# Side-chain swaps in a minibinder against a glyoxalase-related protein

The target is a glyoxalase-related protein domain-containing protein from Alphaproteobacteria.

Target sequence: MTMAHLTIDDLKSQARRLREAMSAAGTPLTHSAALELVAKSHGARDWNTLSALAARTDNVPAPPATVGAVVTGEYLGQRFRGKVLALRKLSNSDYHAITLHFDEPVDIVTFDSFSAFRQRVSGTIDGRGVSPQRTSNGRPHIVLDA

Starting minibinder: QDPFAFTRRQRRYLRREFRRYRLRRSDVREFYDEFDGLGLSDRELRSIAEGFIAYVRRKRAAQ

Predicted complex (target, then binder):
């Protein structure tokens, strides 16, 4: 289990960055909705729970990615740059549900005569940022750069 | 229960289309290897299947 030194102000900064990212991706959030998503990204049930923990200890669970942040990696073997729009710890595991919005649509077709683009995707990652789900050829769906 | 695998409805659609256009077993296998497990929507699957069928037909015509 990984912990991070984050104050309430640090967590509110995550919420601001998330609001900016969601607005740019065409899905604006209220301030309170952003705070709730930040709480879920740290494995807390709600903002009141996360903020109380941060206020008491200055020490919160460190997620494998930060909501609102720019990330790079591979999606189905294709390089991407994008932002984390959502992250939620799955109970009793270090798996997280993640939603990514890519800066540019990613072509998921490797054949040279047609394309199929995805720009907003969801999946699951472990604590290292790697999906447990695999394609038929064994490729993880999502791999985040370190 | 794999939420990313093709659904029963999707597999039925693919069987019908691949039979209609007489794709070979190796072509069908290639499609599944590449696209099964991605959690494709029905719209995405239809678009990709149509593109793949066209790709296979062009490949055969060039041989």
């Amino acid at each position: 289990m990984t912990m991070a030194h984050l104050t309430i102000d640090d967590l509110k900064s995550q919420a601001r960055r998330l609001r900016e990212a969601m607005s740019a991706a065409g899905t604006p959030l209220t301030h309170s909705a952003a705070l709730e998503l930040v709480a879920k990204s740290h494995g807390a049930r709600d903002w009141n729970t996360l903020s109380a923990l941060a206020a008491r200890t200055d020490n919160v669970p460190a997620p494998p990615a930060t909501v609102g942040a720019v990330v790079t990696g591979e999606y189905l073997g294709q390089r991407f740059r994008g932002k984390v729009l959502a992250l939620r710890k799955l109970s009793n595991s270090d798996y997280h549900a993640i939603t990514l919005h890519f800066d540019e649509p990613v072509d998921i077709v490797t054949f040279d005569s047609f394309s199929a683009f995805r720009q907003r995707v969801s999946g699951t990652i472990d604590g290292r940022g790697v999906s447990p789900q695999r394609t038929s050829n064994g490729r993880p769906h999502i791999v985040l750069d370190a | 229960q794999d939420p990313f695998a093709f659904t029963r409805r999707q597999r039925r659609y693919l069987r019908r289309e691949f039979r209609r256009y007489r794709l070979r077993r190796s072509d069908v296998r290639e499609f599944y290897d590449e696209f099964d497990g991605l959690g494709l929507s029905d719209r995405e699957l239809r678009s990709i299947a149509e593109g793949f069928i066209a790709y296979v037909r062009r490949k055969r015509a060039a041989q």

All structures and binding outcomes here are computed predictions, not laboratory measurements.

## The loop after the binder's second helix

What happens when Leu38Asn puts a polar side chain in this loop?

Result: Predicted binding is far weaker, and the starting design remains the incumbent, the best so far. Binder Leu38 rests against target Leu76, while its backbone hydrogen-bonds to target Arg118. With asparagine, no reliable bound arrangement emerges. Asparagine has the same backbone groups, so the loss of the hydrophobic side chain is the likelier cause.

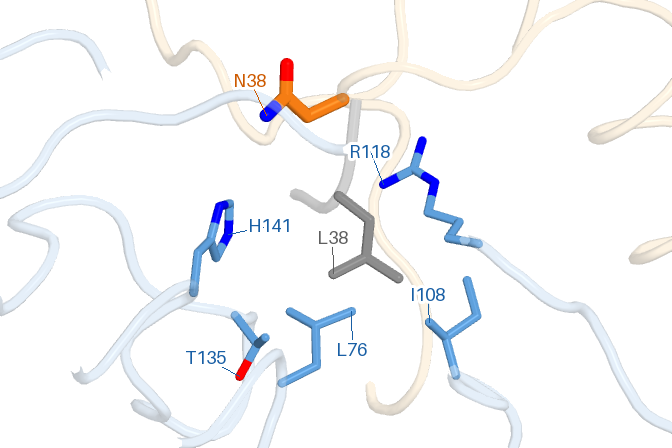
Leu38Asn laid onto the incumbent's pose, with the old side chain gray, the new one orange, and target Leu76, Ile108, Arg118, Thr135 and His141 blue. The close-ups each come from a single predicted structure, whose polar contacts are dashed; a bond that most other predictions lack is treated as absent in the text.

How does Gly37Trp fare next door?

Result: This candidate ranks far lower and is dropped. The backbone of binder Gly37 hydrogen-bonds to target His141, whereas the tryptophan version cannot be placed with confidence. Glycine takes little room and allows unusual backbone angles, so a bulky replacement may crowd the site or distort the loop.

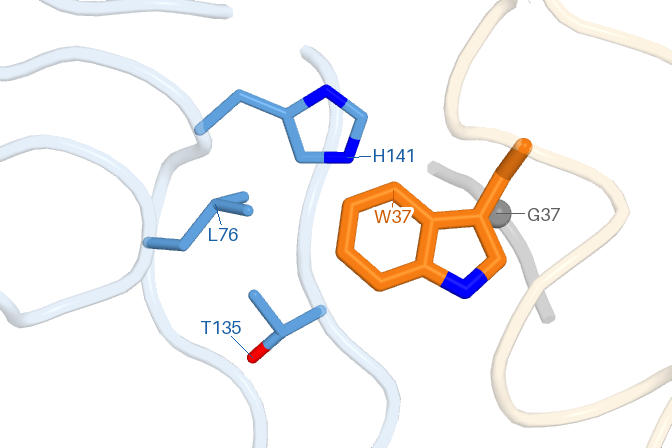
Gly37Trp beside target Leu76, Thr135 and His141.

## The helices and the flanking loops

Does Lys59Arg, in the binder's third helix, make a difference?

Result: Predicted affinity is about the same, so lysine stays. Neither residue keeps a lasting contact with the target, and both carry a positive charge.

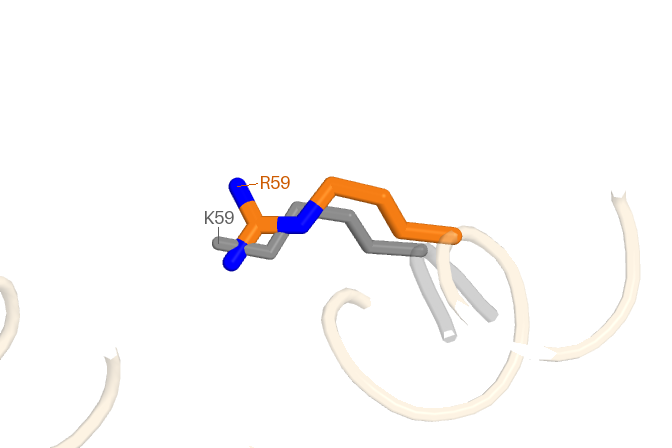
Lys59Arg, with no target residue near enough to draw.

What does Ile48Leu do earlier in that helix?

Result: Predicted affinity rises sharply, and this candidate becomes the incumbent. Binder Ile48 lies against target Ala116, while Leu48 meets target Ile108 and Phe114. The two side chains are isomers, so shape probably matters: branching farther from the backbone may fit this hydrophobic patch better, and it generally suits a helix.

Other contacts shift too. Binder Phe4 moves from target Gln133 to Ala97, binder Glu34 gains a hydrogen bond to target Ser136, and binder Leu38 reaches target His141. Binder Glu30 and Glu34 ease away from target Phe111.

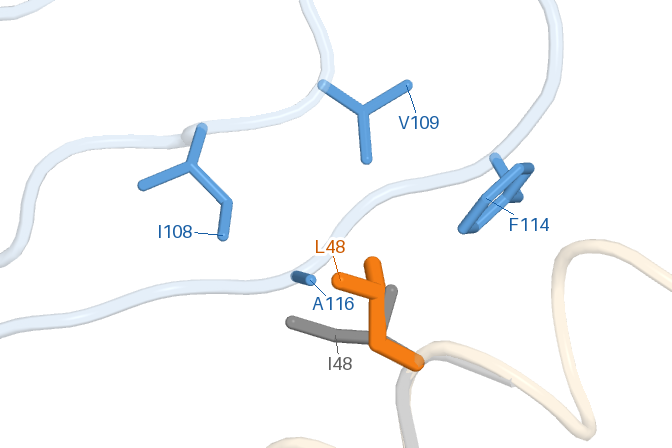
Ile48Leu, with the old binder laid onto the new pose, near target Ile108, Val109, Phe114 and Ala116.

How does the second helix respond to Phe35Leu?

Result: The modelled interaction gets much weaker, and the incumbent stands. Binder Phe35 nestles against target Ile108, Val109 and Phe111, but the leucine candidate has no convincing docked position. Leucine is also hydrophobic, which suggests that this spot needs the reach or flat face of a ring.

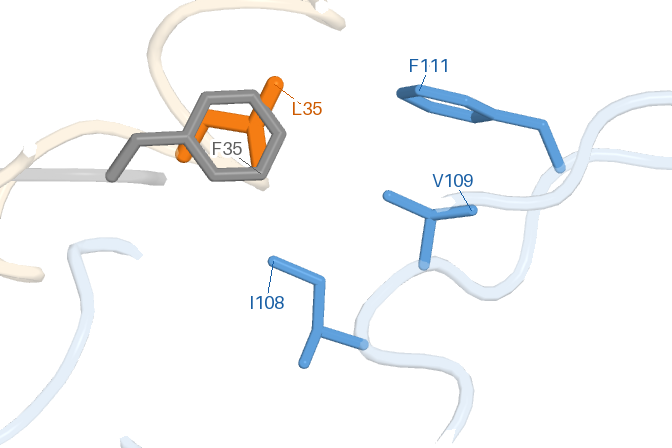
Phe35Leu among target Ile108, Val109 and Phe111.

What about Asp2Gln, near the binder's N-terminus?

Result: The candidate is predicted to bind worse, so aspartate is kept. Binder Asp2 only grazes target Thr124 and Gln133, and glutamine holds no consistent contact. Binder Phe52 also loses touch with target Phe114. These small changes do not clearly explain the drop.

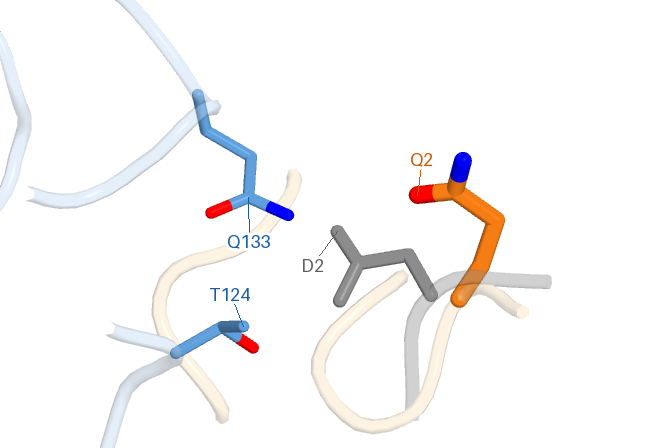
Asp2Gln near target Thr124 and Gln133.

What comes of adding a hydroxyl to the third helix with Phe52Tyr?

Result: Predicted binding is essentially unchanged, and the swap is not carried forward. Either ring sits against target Phe111 and Phe114, and the hydroxyl finds no evident partner.

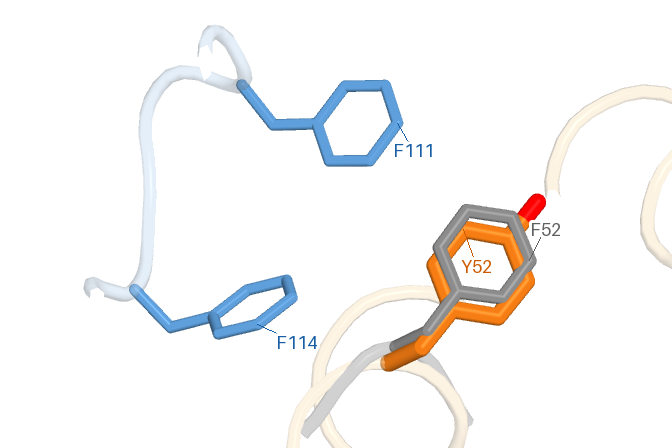
Phe52Tyr with target Phe111 and Phe114.

Where does Leu48Met rank against the incumbent?

Result: It ranks far lower, and leucine stays. Binder Leu48 contacts target Ile108 and Phe114, while methionine leaves the complex without a dependable structure. Since isoleucine also trails leucine, hydrophobicity alone seems insufficient. Methionine's longer, more flexible chain may fit the patch poorly.

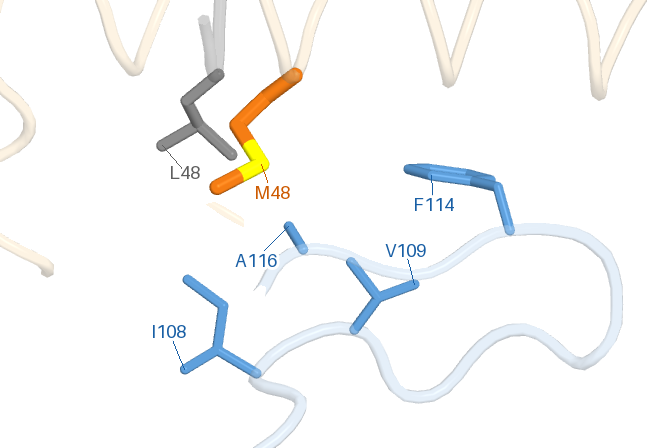
Leu48Met near target Ile108, Val109, Phe114 and Ala116.

Back in the loop between the helices, what is the effect of Leu38Trp?

Result: Predicted affinity falls steeply, so the swap is discarded. Binder Leu38 now touches target Leu76 and His141 and keeps its backbone bond to target Arg118. The tryptophan candidate settles into no trustworthy pose. Together with the asparagine result, this points to a hydrophobic site with limited room.

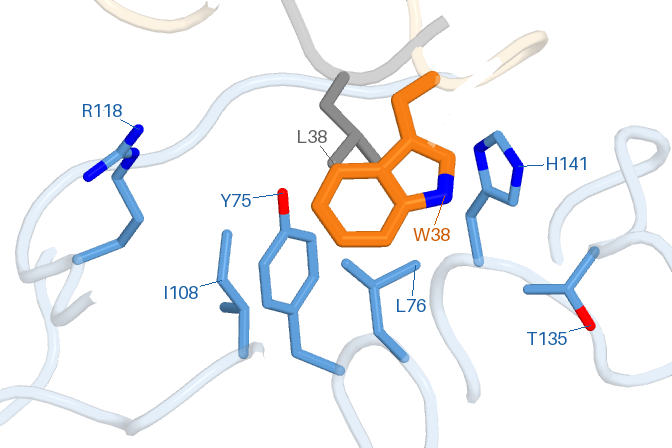
Leu38Trp among target Tyr75, Leu76, Ile108, Arg118, Thr135 and His141.

## Around target Phe111

What follows when Glu30Phe trades a charge for a ring in the second helix?

Result: Predicted binding is stronger, making this the new incumbent. Binder Glu30 merely brushes target Phe111, whereas Phe30 leans against it. The gain could come from ring-to-ring contact or from removing a negative charge beside a hydrophobic surface; this swap alone cannot separate the two.

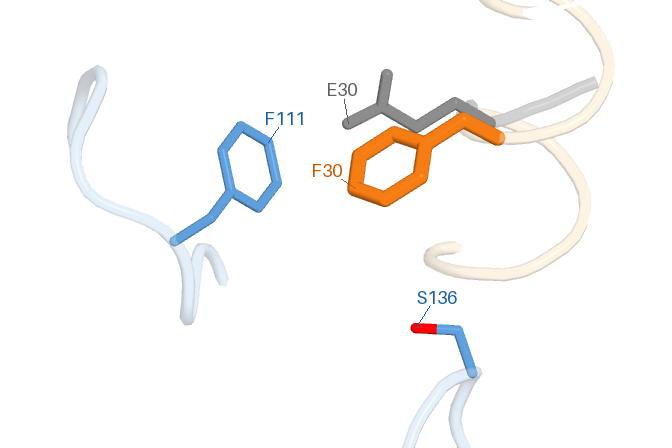
Glu30Phe beside target Phe111 and Ser136.

How does Phe35Tyr compare, farther along the same helix?

Result: The modelled interaction gets stronger, and Tyr35 joins Phe30 and Leu48 in the incumbent. Like phenylalanine, tyrosine contacts target Ile108 and Phe111, though it gives up Val109. It also hydrogen-bonds to the backbone of target Ile108 and to both the backbone and side chain of target Thr110. A loop often leaves backbone groups free to pair, which plausibly explains why a hydroxyl helps here.

Meanwhile, binder Asp33 and Glu34 reach target Thr135, and Asp33 gains a backbone hydrogen bond to target His141. Binder Gly39 loses its backbone bond to target Arg118, and binder Leu48 parts from target Ile108 and Phe114.

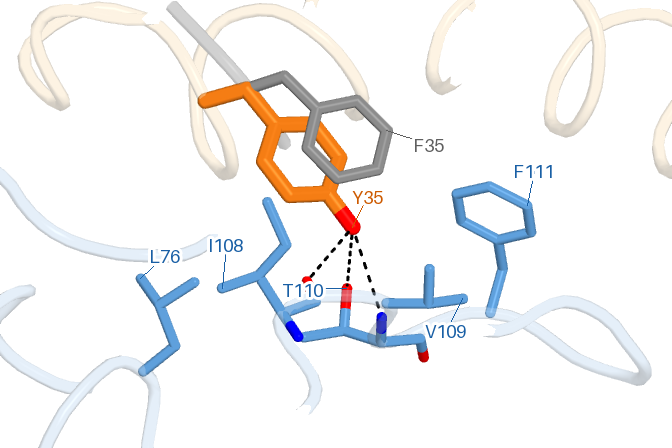
Phe35Tyr with target Leu76, Ile108, Val109, Thr110 and Phe111.

What happens when Leu48Lys adds a charge to the third helix?

Result: This candidate is predicted to bind far worse and is set aside. In the incumbent, binder Leu48 now rests on target Phe111; with lysine, the binder's placement becomes uncertain. Burying a charge on a hydrophobic surface is costly, and lysine, like methionine, lacks leucine's compact branched shape. Both may contribute.

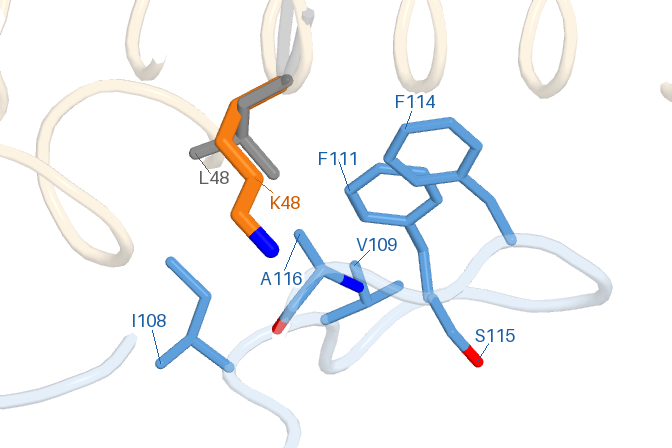
Leu48Lys laid onto the incumbent's pose, near target Ile108, Val109, Phe111, Phe114, Ser115 and Ala116.

And Phe30Asn, which replaces a ring with a small amide?

Result: The two designs rank about level, so Phe30 remains. Binder Phe30 touches target Phe111 and Ser136, while asparagine keeps only Ser136. Elsewhere, binder Glu34 gains contact with target Thr110, binder Gly39 and Glu44 add contacts with target Arg118, and binder Leu48 leaves target Phe111. The ring appears dispensable, so the earlier gain at this position may owe more to removing glutamate.

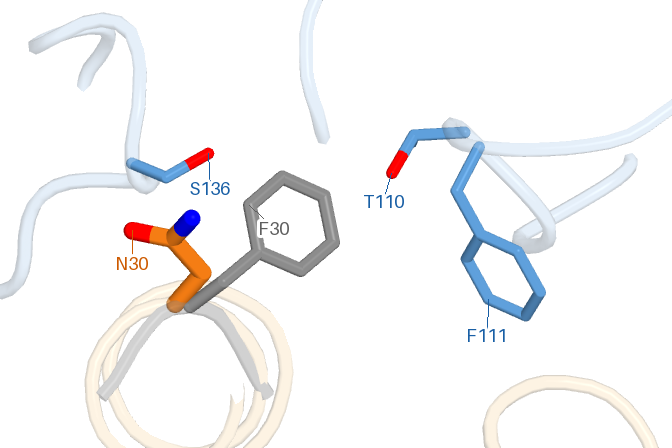
Phe30Asn near target Thr110, Phe111 and Ser136.

## Near target Gln133 to Ser136, and Asp112

Does Asp33Ala, in the second helix, change the picture?

Result: Predicted affinity holds steady, and the incumbent is retained. Both residues lie against target Thr135 and Ser136 and hydrogen-bond through their backbone to target His141. Those contacts apparently do not need the carboxylate.

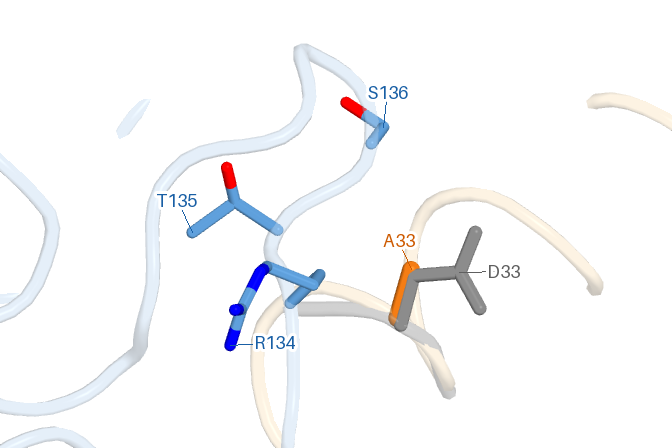
Asp33Ala beside target Arg134, Thr135 and Ser136.

How does the binder's N-terminal loop take Asp2Tyr?

Result: The candidate ranks about the same and is not adopted. Binder Asp2 now hydrogen-bonds to target Gln133, whereas tyrosine finds no stable partner. Binder Gly39 and Glu44 add contacts with target Arg118, and binder Leu48 shifts from target Phe111 to Ile108. The contacts leave it unclear why tyrosine is tolerated when glutamine, on an earlier incumbent, is not.

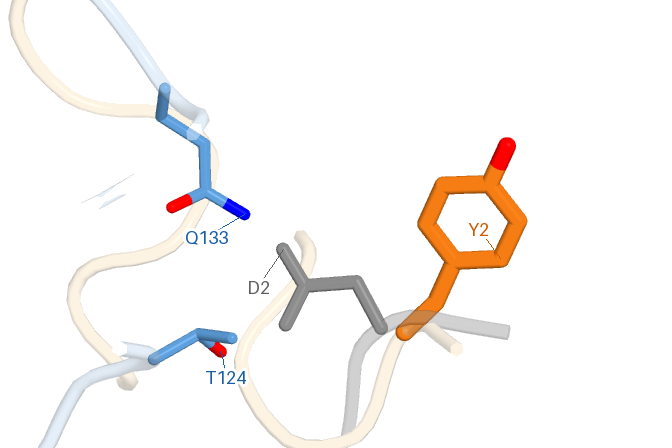
Asp2Tyr near target Thr124 and Gln133.

What does Tyr55Met do in the third helix?

Result: The modelled interaction is about as strong as before, and tyrosine stays. Binder Tyr55 contacts target Phe111 and Asp112. Methionine keeps only the hydrophobic contact with Phe111, which seems to be enough.

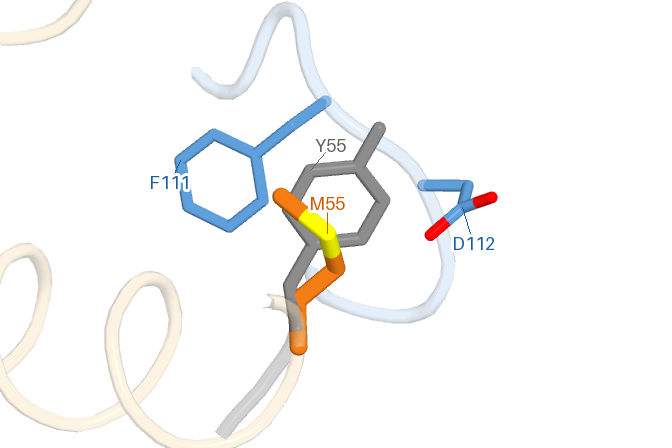
Tyr55Met with target Phe111 and Asp112.

## The whole interface

The best design carries Glu30Phe, Phe35Tyr and Ile48Leu. It ranks far higher than the start, and its interface is predicted with confidence.

Final sequence: QDPFAFTRRQRRYLRREFRRYRLRRSDVRFFYDEYDGLGLSDRELRSLAEGFIAYVRRKRAAQ

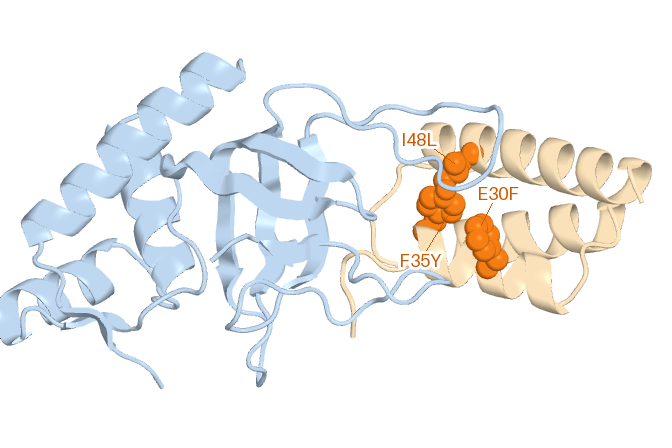
The final complex, with the target pale blue, the binder pale orange, and the side chains changed by Glu30Phe, Phe35Tyr and Ile48Leu as orange spheres.

The predictions favor a binder that covers the target loop around Ile108 and Phe111 with well-fitted hydrophobic side chains. At binder position 35 they favor an aromatic ring, best of all tyrosine, which can also hydrogen-bond to that loop. At binder position 48, leucine far outranks isoleucine, methionine and lysine. In the binder's connecting loop, they favor Leu38 against target Tyr75, Leu76 and His141, with glycine beside it at 37.

Other binder positions are more forgiving. Position 30 does similarly with phenylalanine or asparagine, 33 accepts alanine, 52 tyrosine and 55 methionine. Evidence at position 2 is mixed, and neither alternative beats aspartate. The predictions argue against glutamate at 30, losing the ring at 35, great bulk at 37 or 38, and polar or charged replacements for the leucines at 38 and 48.